# A three-helix minibinder on a WXG100 protein

Our target is a WXG100 family type VII secretion protein from Brachybacterium endophyticum, or possibly one domain of it. Proteins of this family are small and helical, and are named for a Trp-X-Gly motif, seen here as W36, E37 and G38.

The target sequence is: MDVEQVQQIAKQLSDAAEDITTIEKDLTSGLRDVDWEGPDADDFRGTWESDVVPALQQIMKAVEALGSSAAKNASEQAAVSSH

The binder is a 94-residue minibinder, and we begin from this design: SEELRKELDELQDYYKELKKEVDELAKSGSVSPEIADGLKKLLDAGEYLLDIAKEALDIDEDIVEELIKILREMFDIIYKMLQLAKKIAKSKNQ

A model of the two together, with the target as the first chain:
């Protein structure tokens, strides 16, 4: 395991989780304000709130957890390698 | 692992198709710029995760396995939203 490479990946995963969080927030807010009407627009908004938001929240959590796990593994490997 | 590389190649193809469709939807003007931009940003985040997975392939295959699951779910959600948005575009022409 290359500890520095894994630490870089962990930071990139954390950054990605923050980006996805921001995108979800901005889209949720934007969907309430857009000039987009009709039954299909209502379906889009409903699917966004019922399916997409929960899934993005789980994706954000999964990406953050993966980043945390990678950082922890790199830290443990660095401690082993330092002797 | 050729299996993980094959899955990443399939996800790259999926990304390319979704990006093409989002770009066409945005150009058509059939949905609001805010929705088209949001879908583009989700795809950009997905591409970033895909790039991380490709980088991790020779570093930590457990990370790659988890990212493939995440990416497939993420692209499936974007695909679903695209199908709804295309349905809206078709309705405006009628």
């Amino acid at each position: 395991m290359d500890v520095e490479q894994v630490q870089q990946i962990a930071k990139q995963l954390s950054d990605a989780a923050e980006d996805i969080t921001t995108i979800e927030k901005d889209l949720t807010s934007g969907l309430r304000d857009v000039d987009w009407e009709g039954p299909d627009a209502d379906d889009f908004r409903g699917t966004w709130e019922s399916d997409v938001v929960p899934a993005l929240q789980q994706i954000m959590k999964a990406v953050e957890a993966l980043g945390s796990s990678a950082a922890k593994n790199a830290s443990e490997q660095a401690a082993v390698s330092s002797h | 692992s050729e299996e993980l590389r094959k899955e990443l190649d399939e996800l790259q193809d999926y990304y390319k198709e979704l990006k093409k469709e989002v770009d066409e939807l945005a150009k058509s003007g059939s949905v609001s710029p805010e929705i088209a931009d949001g879908l583009k940003k989700l795809l950009d985040a997905g591409e970033y995760l895909l790039d991380i997975a490709k980088e991790a392939l020779d570093i930590d295959e457990d990370i790659v396995e988890e990212l493939i699951k995440i990416l497939r779910e993420m692209f499936d959600i974007i695909y679903k939203m695209l199908q709804l948005a295309k349905k809206i575009a078709k309705s405006k022409n009628q």

Let us look at the site first. Most of it is helical and greasy. One stretch of the target runs from Q5 through I9, L13, A16, I20, I23 and L27 to L31, and another runs from F44 through W48, V52, A55 and I59 to V63 and L66. V34 and W36 sit in the loop between them. Acidic residues, among them D19, D40, D43 and D51, dot the edges.

The starting binder meets this surface with its second and third helices. On helix 2, I35 lies against L31, W36 and F44, L42 reaches I23 and L56, and I59 touches Q5 and I9. On helix 3, M81 covers F44, W48 and V52, I77 meets V52 and A55, and K80 forms a salt bridge with D51.

Every structure and every outcome here is computed; nothing has been measured in the laboratory.

Each trial edits the best design so far, which I call the baseline. Before reading on, try guessing how each one fares.

## 1. A85L

The edit is A85->L, on helix 3, and it is predicted to boost binding. The old alanine only grazes F44 of the target. The new leucine rests firmly against that same ring. The likely reason is size: a larger greasy side chain can cover more of an aromatic residue than a methyl group can. L85 joins the baseline.

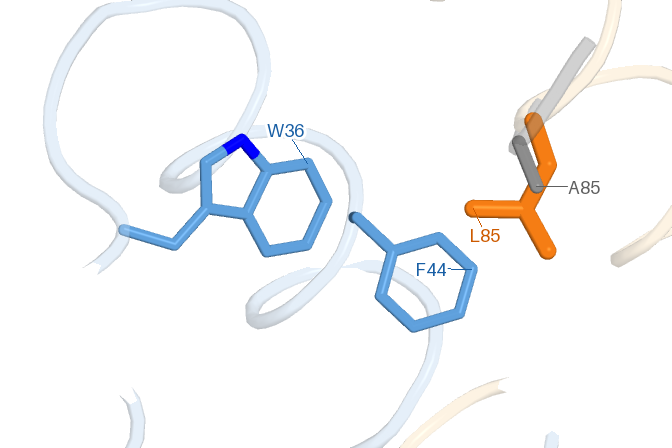
Close-up of A85->L near target residues W36 and F44, with the old side chain in gray, the new one in orange and the target's residues in blue. These views use one predicted model apiece and draw its polar contacts as dashes; the description keeps to bonds found in a majority of the models.

## 2. I35M + I52A + E73R

Here we have I35->M and I52->A on helix 2, plus E73->R on helix 3. Together they are predicted to diminish binding sharply. In the baseline, I35 touches L31, W36 and F44; the methionine keeps L31, adds L27 and W48, and gives up W36 and F44. At position 52, isoleucine sits against Q12 and L13, while alanine merely grazes Q12. R73 does gain something, a hydrogen bond to Q58 alongside contact with I59. The greasy contact lost at 35 and 52 probably outweighs that gain, but the trial cannot say which edit matters most. The baseline stays.

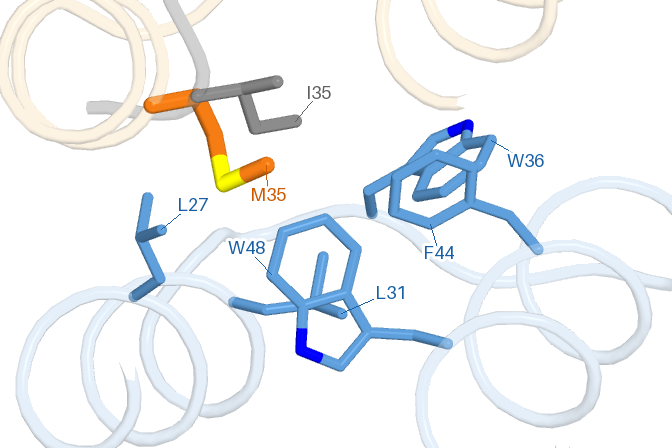
Close-up of I35->M beside target residues L27, L31, W36, F44 and W48.

## 3. E34Y + D60F + I77F

This trial joins E34->Y on helix 2, D60->F in the loop between helices 2 and 3, and I77->F on helix 3. The set is predicted to diminish binding, though not as severely as the last one. On paper the new contacts look generous. Y34 makes a hydrogen bond to the backbone of D26 and touches L27 and G30, where E34 only skims L27 and V34. F60 reaches M1, V6, A70 and N73, where D60 just grazes M1. F77 holds the same V52 and A55 as the isoleucine. Elsewhere, the binder's I63 loses I9 and its M74 loses I59. Those losses may contribute, but the contacts don't really explain the result, and no single edit can be blamed. The baseline is unchanged.

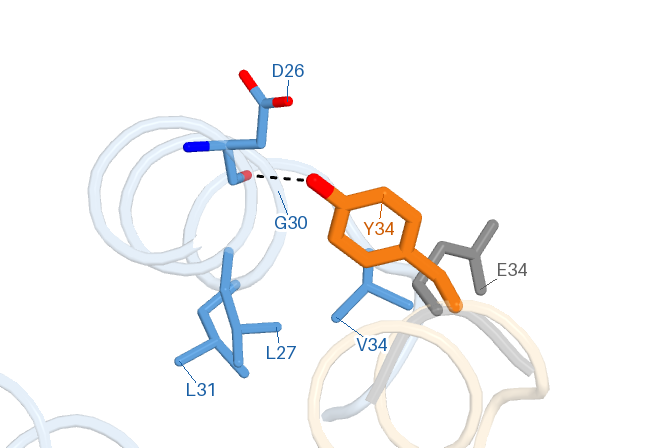
Close-up of E34->Y with target residues D26, L27, G30, L31 and V34.

## 4. A45T + I59E + I88V

Next come A45->T and I59->E on helix 2, with I88->V on helix 3. Binding is predicted to stay about the same. T45 rests against I20, which A45 only grazes. V88 keeps W36 and D40 and adds F44. The boldest edit is at 59, near the end of helix 2: isoleucine touches Q5 and I9, while glutamate touches D2, Q5 and V6 and makes a hydrogen bond to the backbone of D2. It also places a negative charge close to D2, which is negative too. Gains and losses may simply cancel, although a combined trial cannot show that for any one position. The baseline is kept.

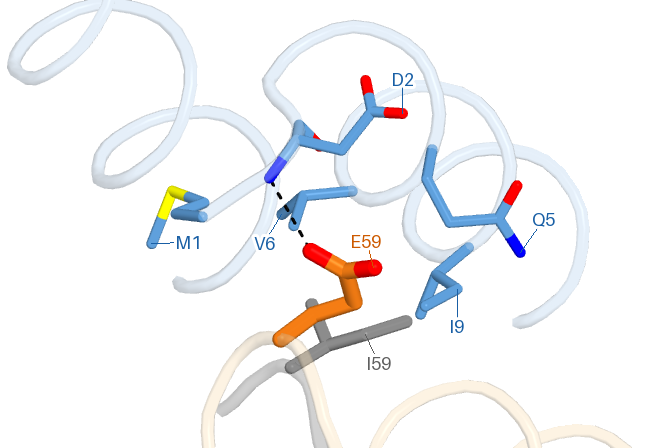
Close-up of I59->E near target residues M1, D2, Q5, V6 and I9.

## 5. S32H + E66K + L85K

Now S32->H in the loop before helix 2, and E66->K and L85->K, both on helix 3. The trio is predicted to diminish binding by a large margin. H32 settles against V34, which S32 only brushes, and K66 keeps the glutamate's contact with L66. Position 85 is where contact disappears: the leucine of the baseline rests on F44, and the lysine holds nothing on the target. The binder's S91 also loses its hydrogen bond to D40. Swapping a greasy side chain for a charged one beside F44 is a plausible cause, though the other two edits share the trial. We keep L85 and the rest of the baseline.

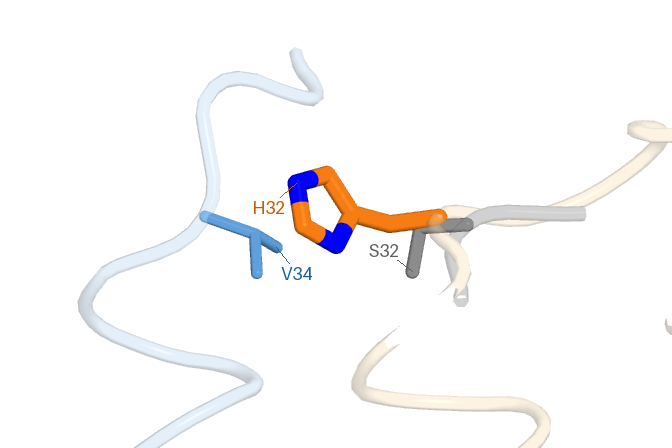
Close-up of S32->H beside target residue V34.

## 6. M74L

A single edit this time, M74->L on helix 3. It is predicted to make little difference to binding. Methionine touches I20 and I59; leucine keeps I59 and lets go of I20. Meanwhile K80, already in a salt bridge with D51, lies more closely against it. One greasy side chain replaces another, so a small effect is unsurprising. The baseline retains M74.

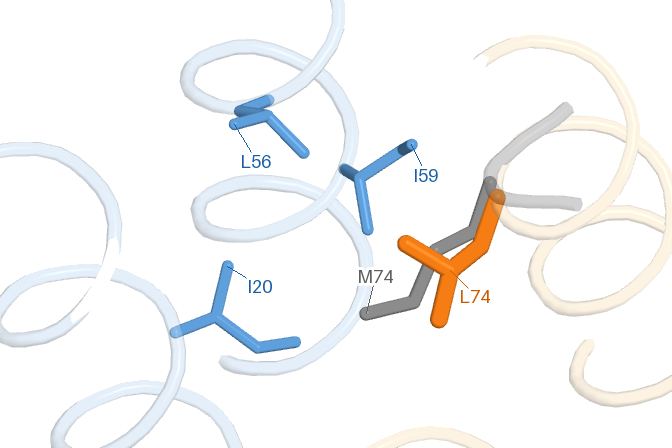
Close-up of M74->L with target residues I20, L56 and I59.

## 7. I77L

I77->L, also on helix 3, is likewise predicted to leave binding about where it was. The isoleucine touches V52 and A55. The leucine touches both of those and adds L56. The two side chains are made of the same atoms in a different branching, so the position seems content with either shape. I77 remains in the baseline.

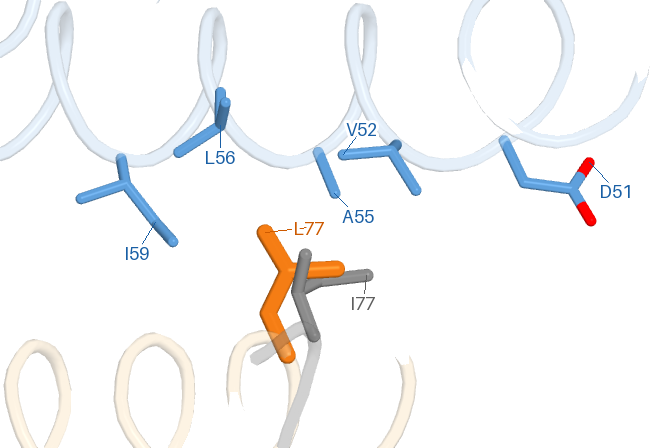
Close-up of I77->L near target residues D51, V52, A55, L56 and I59.

## 8. S32P + E34Q + A45V

We return to the front of the binder with S32->P in the loop, and E34->Q and A45->V on helix 2. As a set, they are predicted to boost binding. P32 rests against V34 and W36, where the serine only brushes V34. Q34 makes firmer contact with V34 than the glutamate does, and carries no charge. V45 reaches I20, which the alanine only grazes, and I52 picks up I9. Greater contact with greasy target residues is the probable reason, but the three edits arrive together and the credit cannot be divided. All three enter the baseline, beside L85.

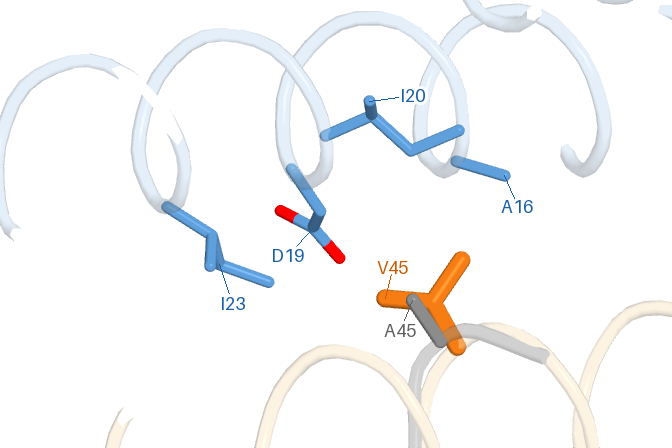
Close-up of A45->V beside target residues A16, D19, I20 and I23.

## 9. S30V + K41R + D62G

The edits are S30->V in the loop before helix 2, K41->R on helix 2, and D62->G at the start of helix 3. The predicted effect on binding is close to nil. Positions 30 and 62 have no lasting contact with the target before or after, so they offer little to judge. R41 keeps the lysine's contact with I23 and adds a salt bridge with D26. That extra pairing brings no visible benefit in this company. The baseline carries on as it was.

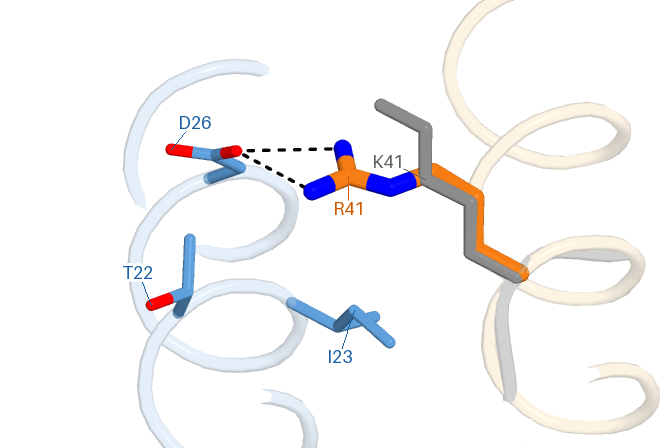
Close-up of K41->R near target residues T22, I23 and D26.

## 10. I35E + A56Q + M81L

This trial puts I35->E and A56->Q on helix 2 together with M81->L on helix 3, and it is predicted to diminish binding severely. L81 holds F44, W48 and V52, exactly as the methionine does. Q56 gains proper contact with I9, which A56 only grazes. E35, however, keeps L31 and loses W36 and F44. Nearby, P32 also loses W36, and farther along the helix L49 loses both A16 and V63. A charged side chain in a greasy pocket is a likely culprit, with the usual caution about edits made together. I35 stays in the baseline.

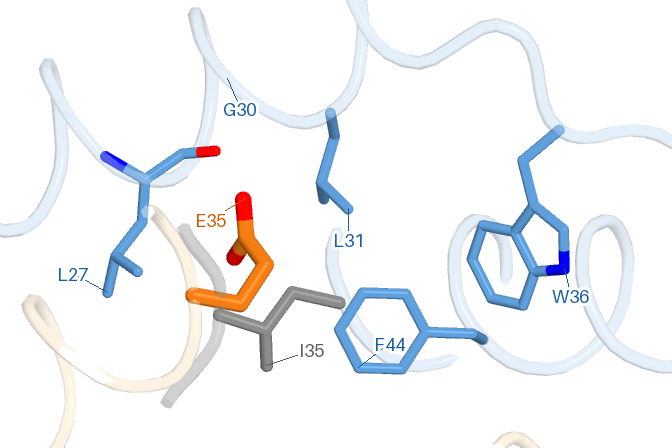
Close-up of I35->E with target residues L27, G30, L31, W36 and F44.

## 11. I35G

Here is position 35 by itself, with I35->G. The edit is predicted to diminish binding, and this time no other edit clouds the picture. Glycine has no side chain to offer, and only grazes L27 and L31, where the isoleucine touches L31, W36 and F44. P32 loses W36 as well, and I88 loses D40. The missing greasy bulk is the simplest explanation. The baseline holds on to its isoleucine.

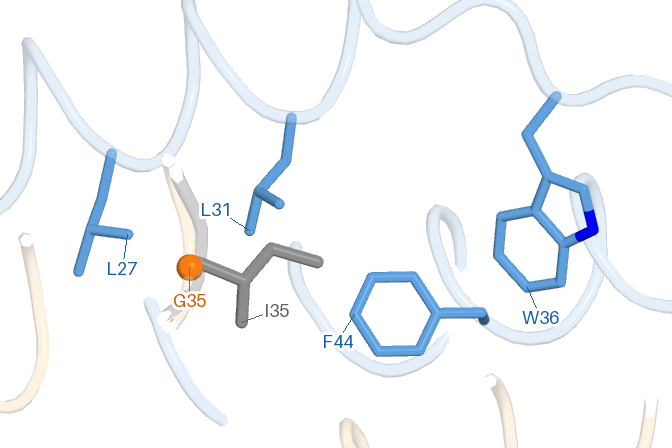
Close-up of I35->G beside target residues L27, L31, W36 and F44.

## 12. K41R

K41->R comes back, now alone on helix 2. It is predicted to leave binding essentially unchanged. As before, the arginine keeps I23 and forms a salt bridge with D26. Both side chains are positively charged, and the new ion pair may be too exposed to water to add much. K41 remains.

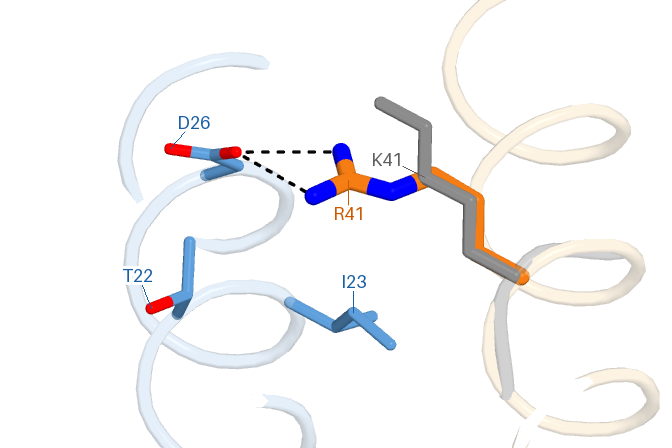
Close-up of the single edit K41->R with target residues T22, I23 and D26.

## 13. L84M

On helix 3, L84->M is predicted to be roughly neutral for binding. Leucine and methionine both touch F44 and T47, and the neighboring L85 adds W36. Two flexible greasy side chains of similar size do much the same job here. The baseline keeps L84.

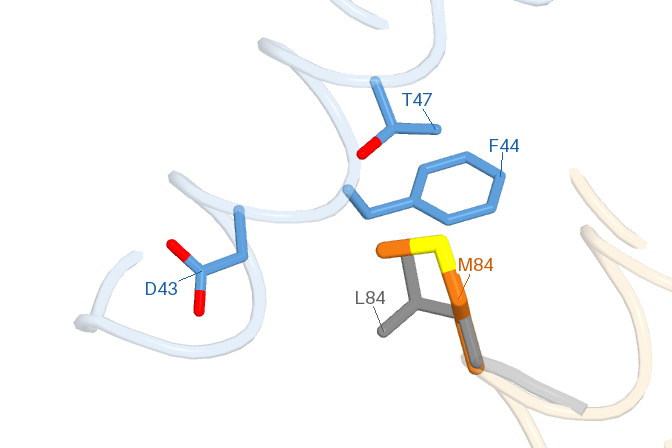
Close-up of L84->M near target residues D43, F44 and T47.

## 14. I59E

Now I59->E by itself. Predicted binding again hardly moves. In the current baseline, I59 touches only Q5. The glutamate touches D2, Q5 and V6, with a hydrogen bond to the backbone of D2 and its charge close to that of D2. The hydrogen bond and the repulsion may offset each other. I59 is retained.

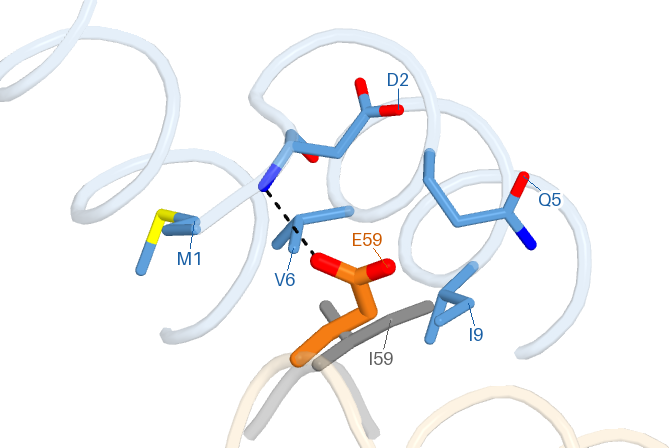
Close-up of the single edit I59->E with target residues M1, D2, Q5, V6 and I9.

## 15. L42K

L42->K, in the middle of helix 2, is predicted to diminish binding sharply, and it does so alone. The contact list gives no warning: lysine still touches I23 and L56, as the leucine does, and even adds W48. The probable trouble is the charge, which is costly to bury among greasy residues, however many neighbors it touches. L42 stays put.

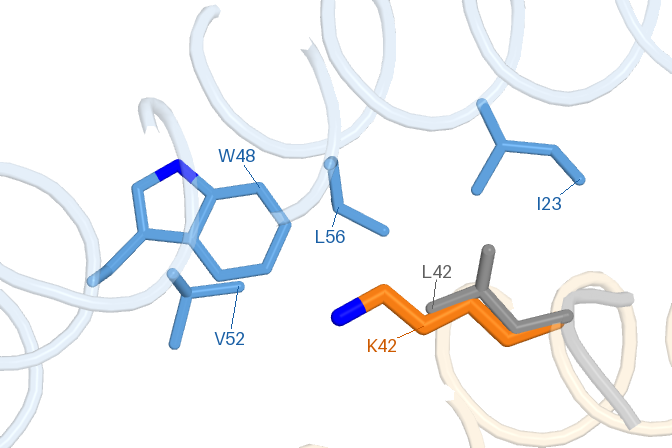
Close-up of L42->K beside target residues I23, W48, V52 and L56.

## 16. Q34I + Y48R + L85P

Three edits: Q34->I and Y48->R on helix 2, and L85->P on helix 3. Binding is predicted to come out about even. I34 leaves V34 for L27 and G30. R48 gives up the tyrosine's contacts with Q12 and A16 and forms a salt bridge with D19, a natural partner for a positive charge. P85 still touches F44. Around them, V31 gains W36 and V45 gains A16, while I88 loses W36. Old contacts seem to be traded for new ones of similar worth, so the baseline does not change.

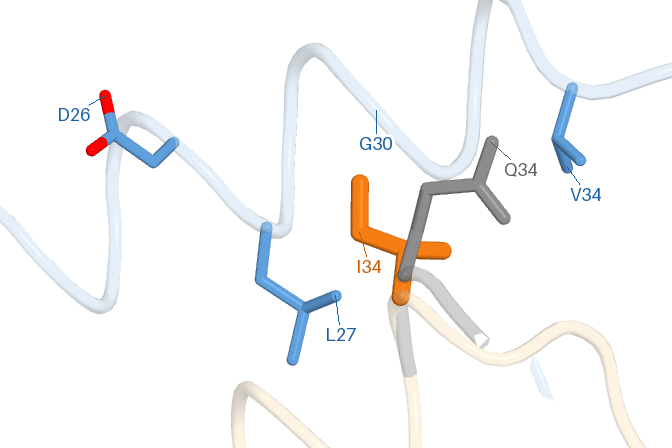
Close-up of Q34->I near target residues D26, L27, G30 and V34.

## 17. E66R + K80Q + I88V

All three edits sit on helix 3: E66->R, K80->Q and I88->V. Together they are predicted to have no clear effect on binding. R66 keeps L66, and V88 keeps W36 and D40. Q80 loses the salt bridge with D51 and only brushes D51 and T47. L85 gains W36, which may help to compensate. The baseline keeps its original three residues.

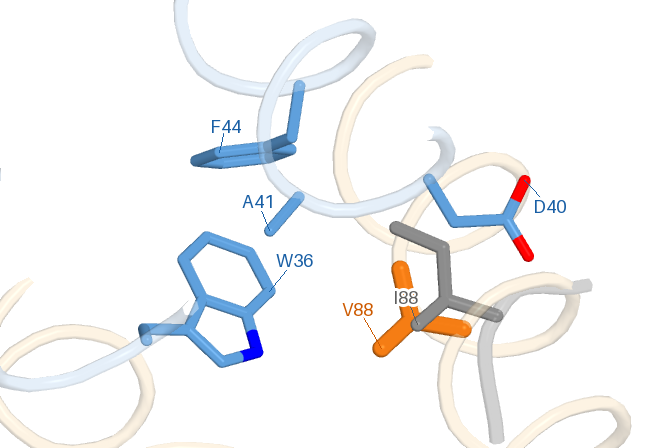
Close-up of I88->V with target residues W36, D40, A41 and F44.

## 18. I77L

I77->L returns, now in the current baseline, and predicted binding once more stays level. The leucine again keeps V52 and A55 and adds L56. The extra contact seems to be worth little. I77 stays.

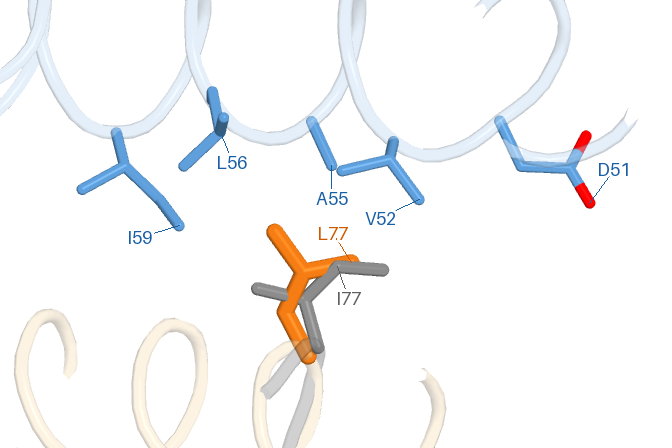
Close-up of I77->L in the later baseline, with target residues D51, V52, A55, L56 and I59.

## The final design

The best design is therefore the one from trial 8. It differs from the start by S32->P, E34->Q, A45->V and A85->L, and is predicted to bind better than the start does.

The final sequence is: SEELRKELDELQDYYKELKKEVDELAKSGSVPPQIADGLKKLLDVGEYLLDIAKEALDIDEDIVEELIKILREMFDIIYKMLQLLKKIAKSKNQ

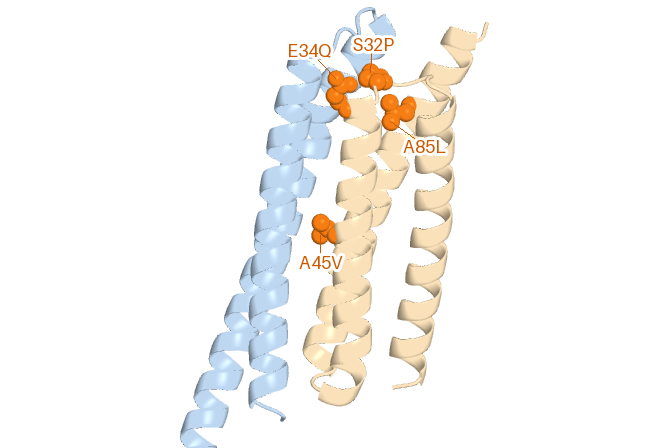
The whole final complex, with the target in pale blue, the binder in pale orange and the side chains that differ from the start shown as orange spheres.

## What this target wants from a binder

The predictions favor a greasy core with a more forgiving rim. Position 35 matters most clearly: glycine alone weakens predicted binding, and the trials containing methionine or glutamate fare worse still. All three replacements lose W36 and F44, so isoleucine is the choice to keep. Position 42 also wants a greasy residue, since lysine alone is sharply unfavorable there.

At 85, leucine over F44 beats alanine. Proline is tolerated in a mixed trial, and lysine appears in a poor one, so a charge there is best avoided, with some doubt. Proline at 32, glutamine at 34 and valine at 45 are favored as a set, and their separate shares are unknown.

Other positions accept relatives: leucine or isoleucine at 77, methionine or leucine at 74, leucine or methionine at 84. Phenylalanine at 77 appears only in a losing combination, so it remains unsettled. At the rim, 41 takes lysine or arginine, and 59 takes isoleucine or glutamate, with little predicted change.

The broader lesson is that a new contact, even a salt bridge, does not guarantee a predicted gain. Fill the greasy surface around W36, F44, I23 and L56 first, keep charges out of it, and treat the polar edge as a place for adjustments.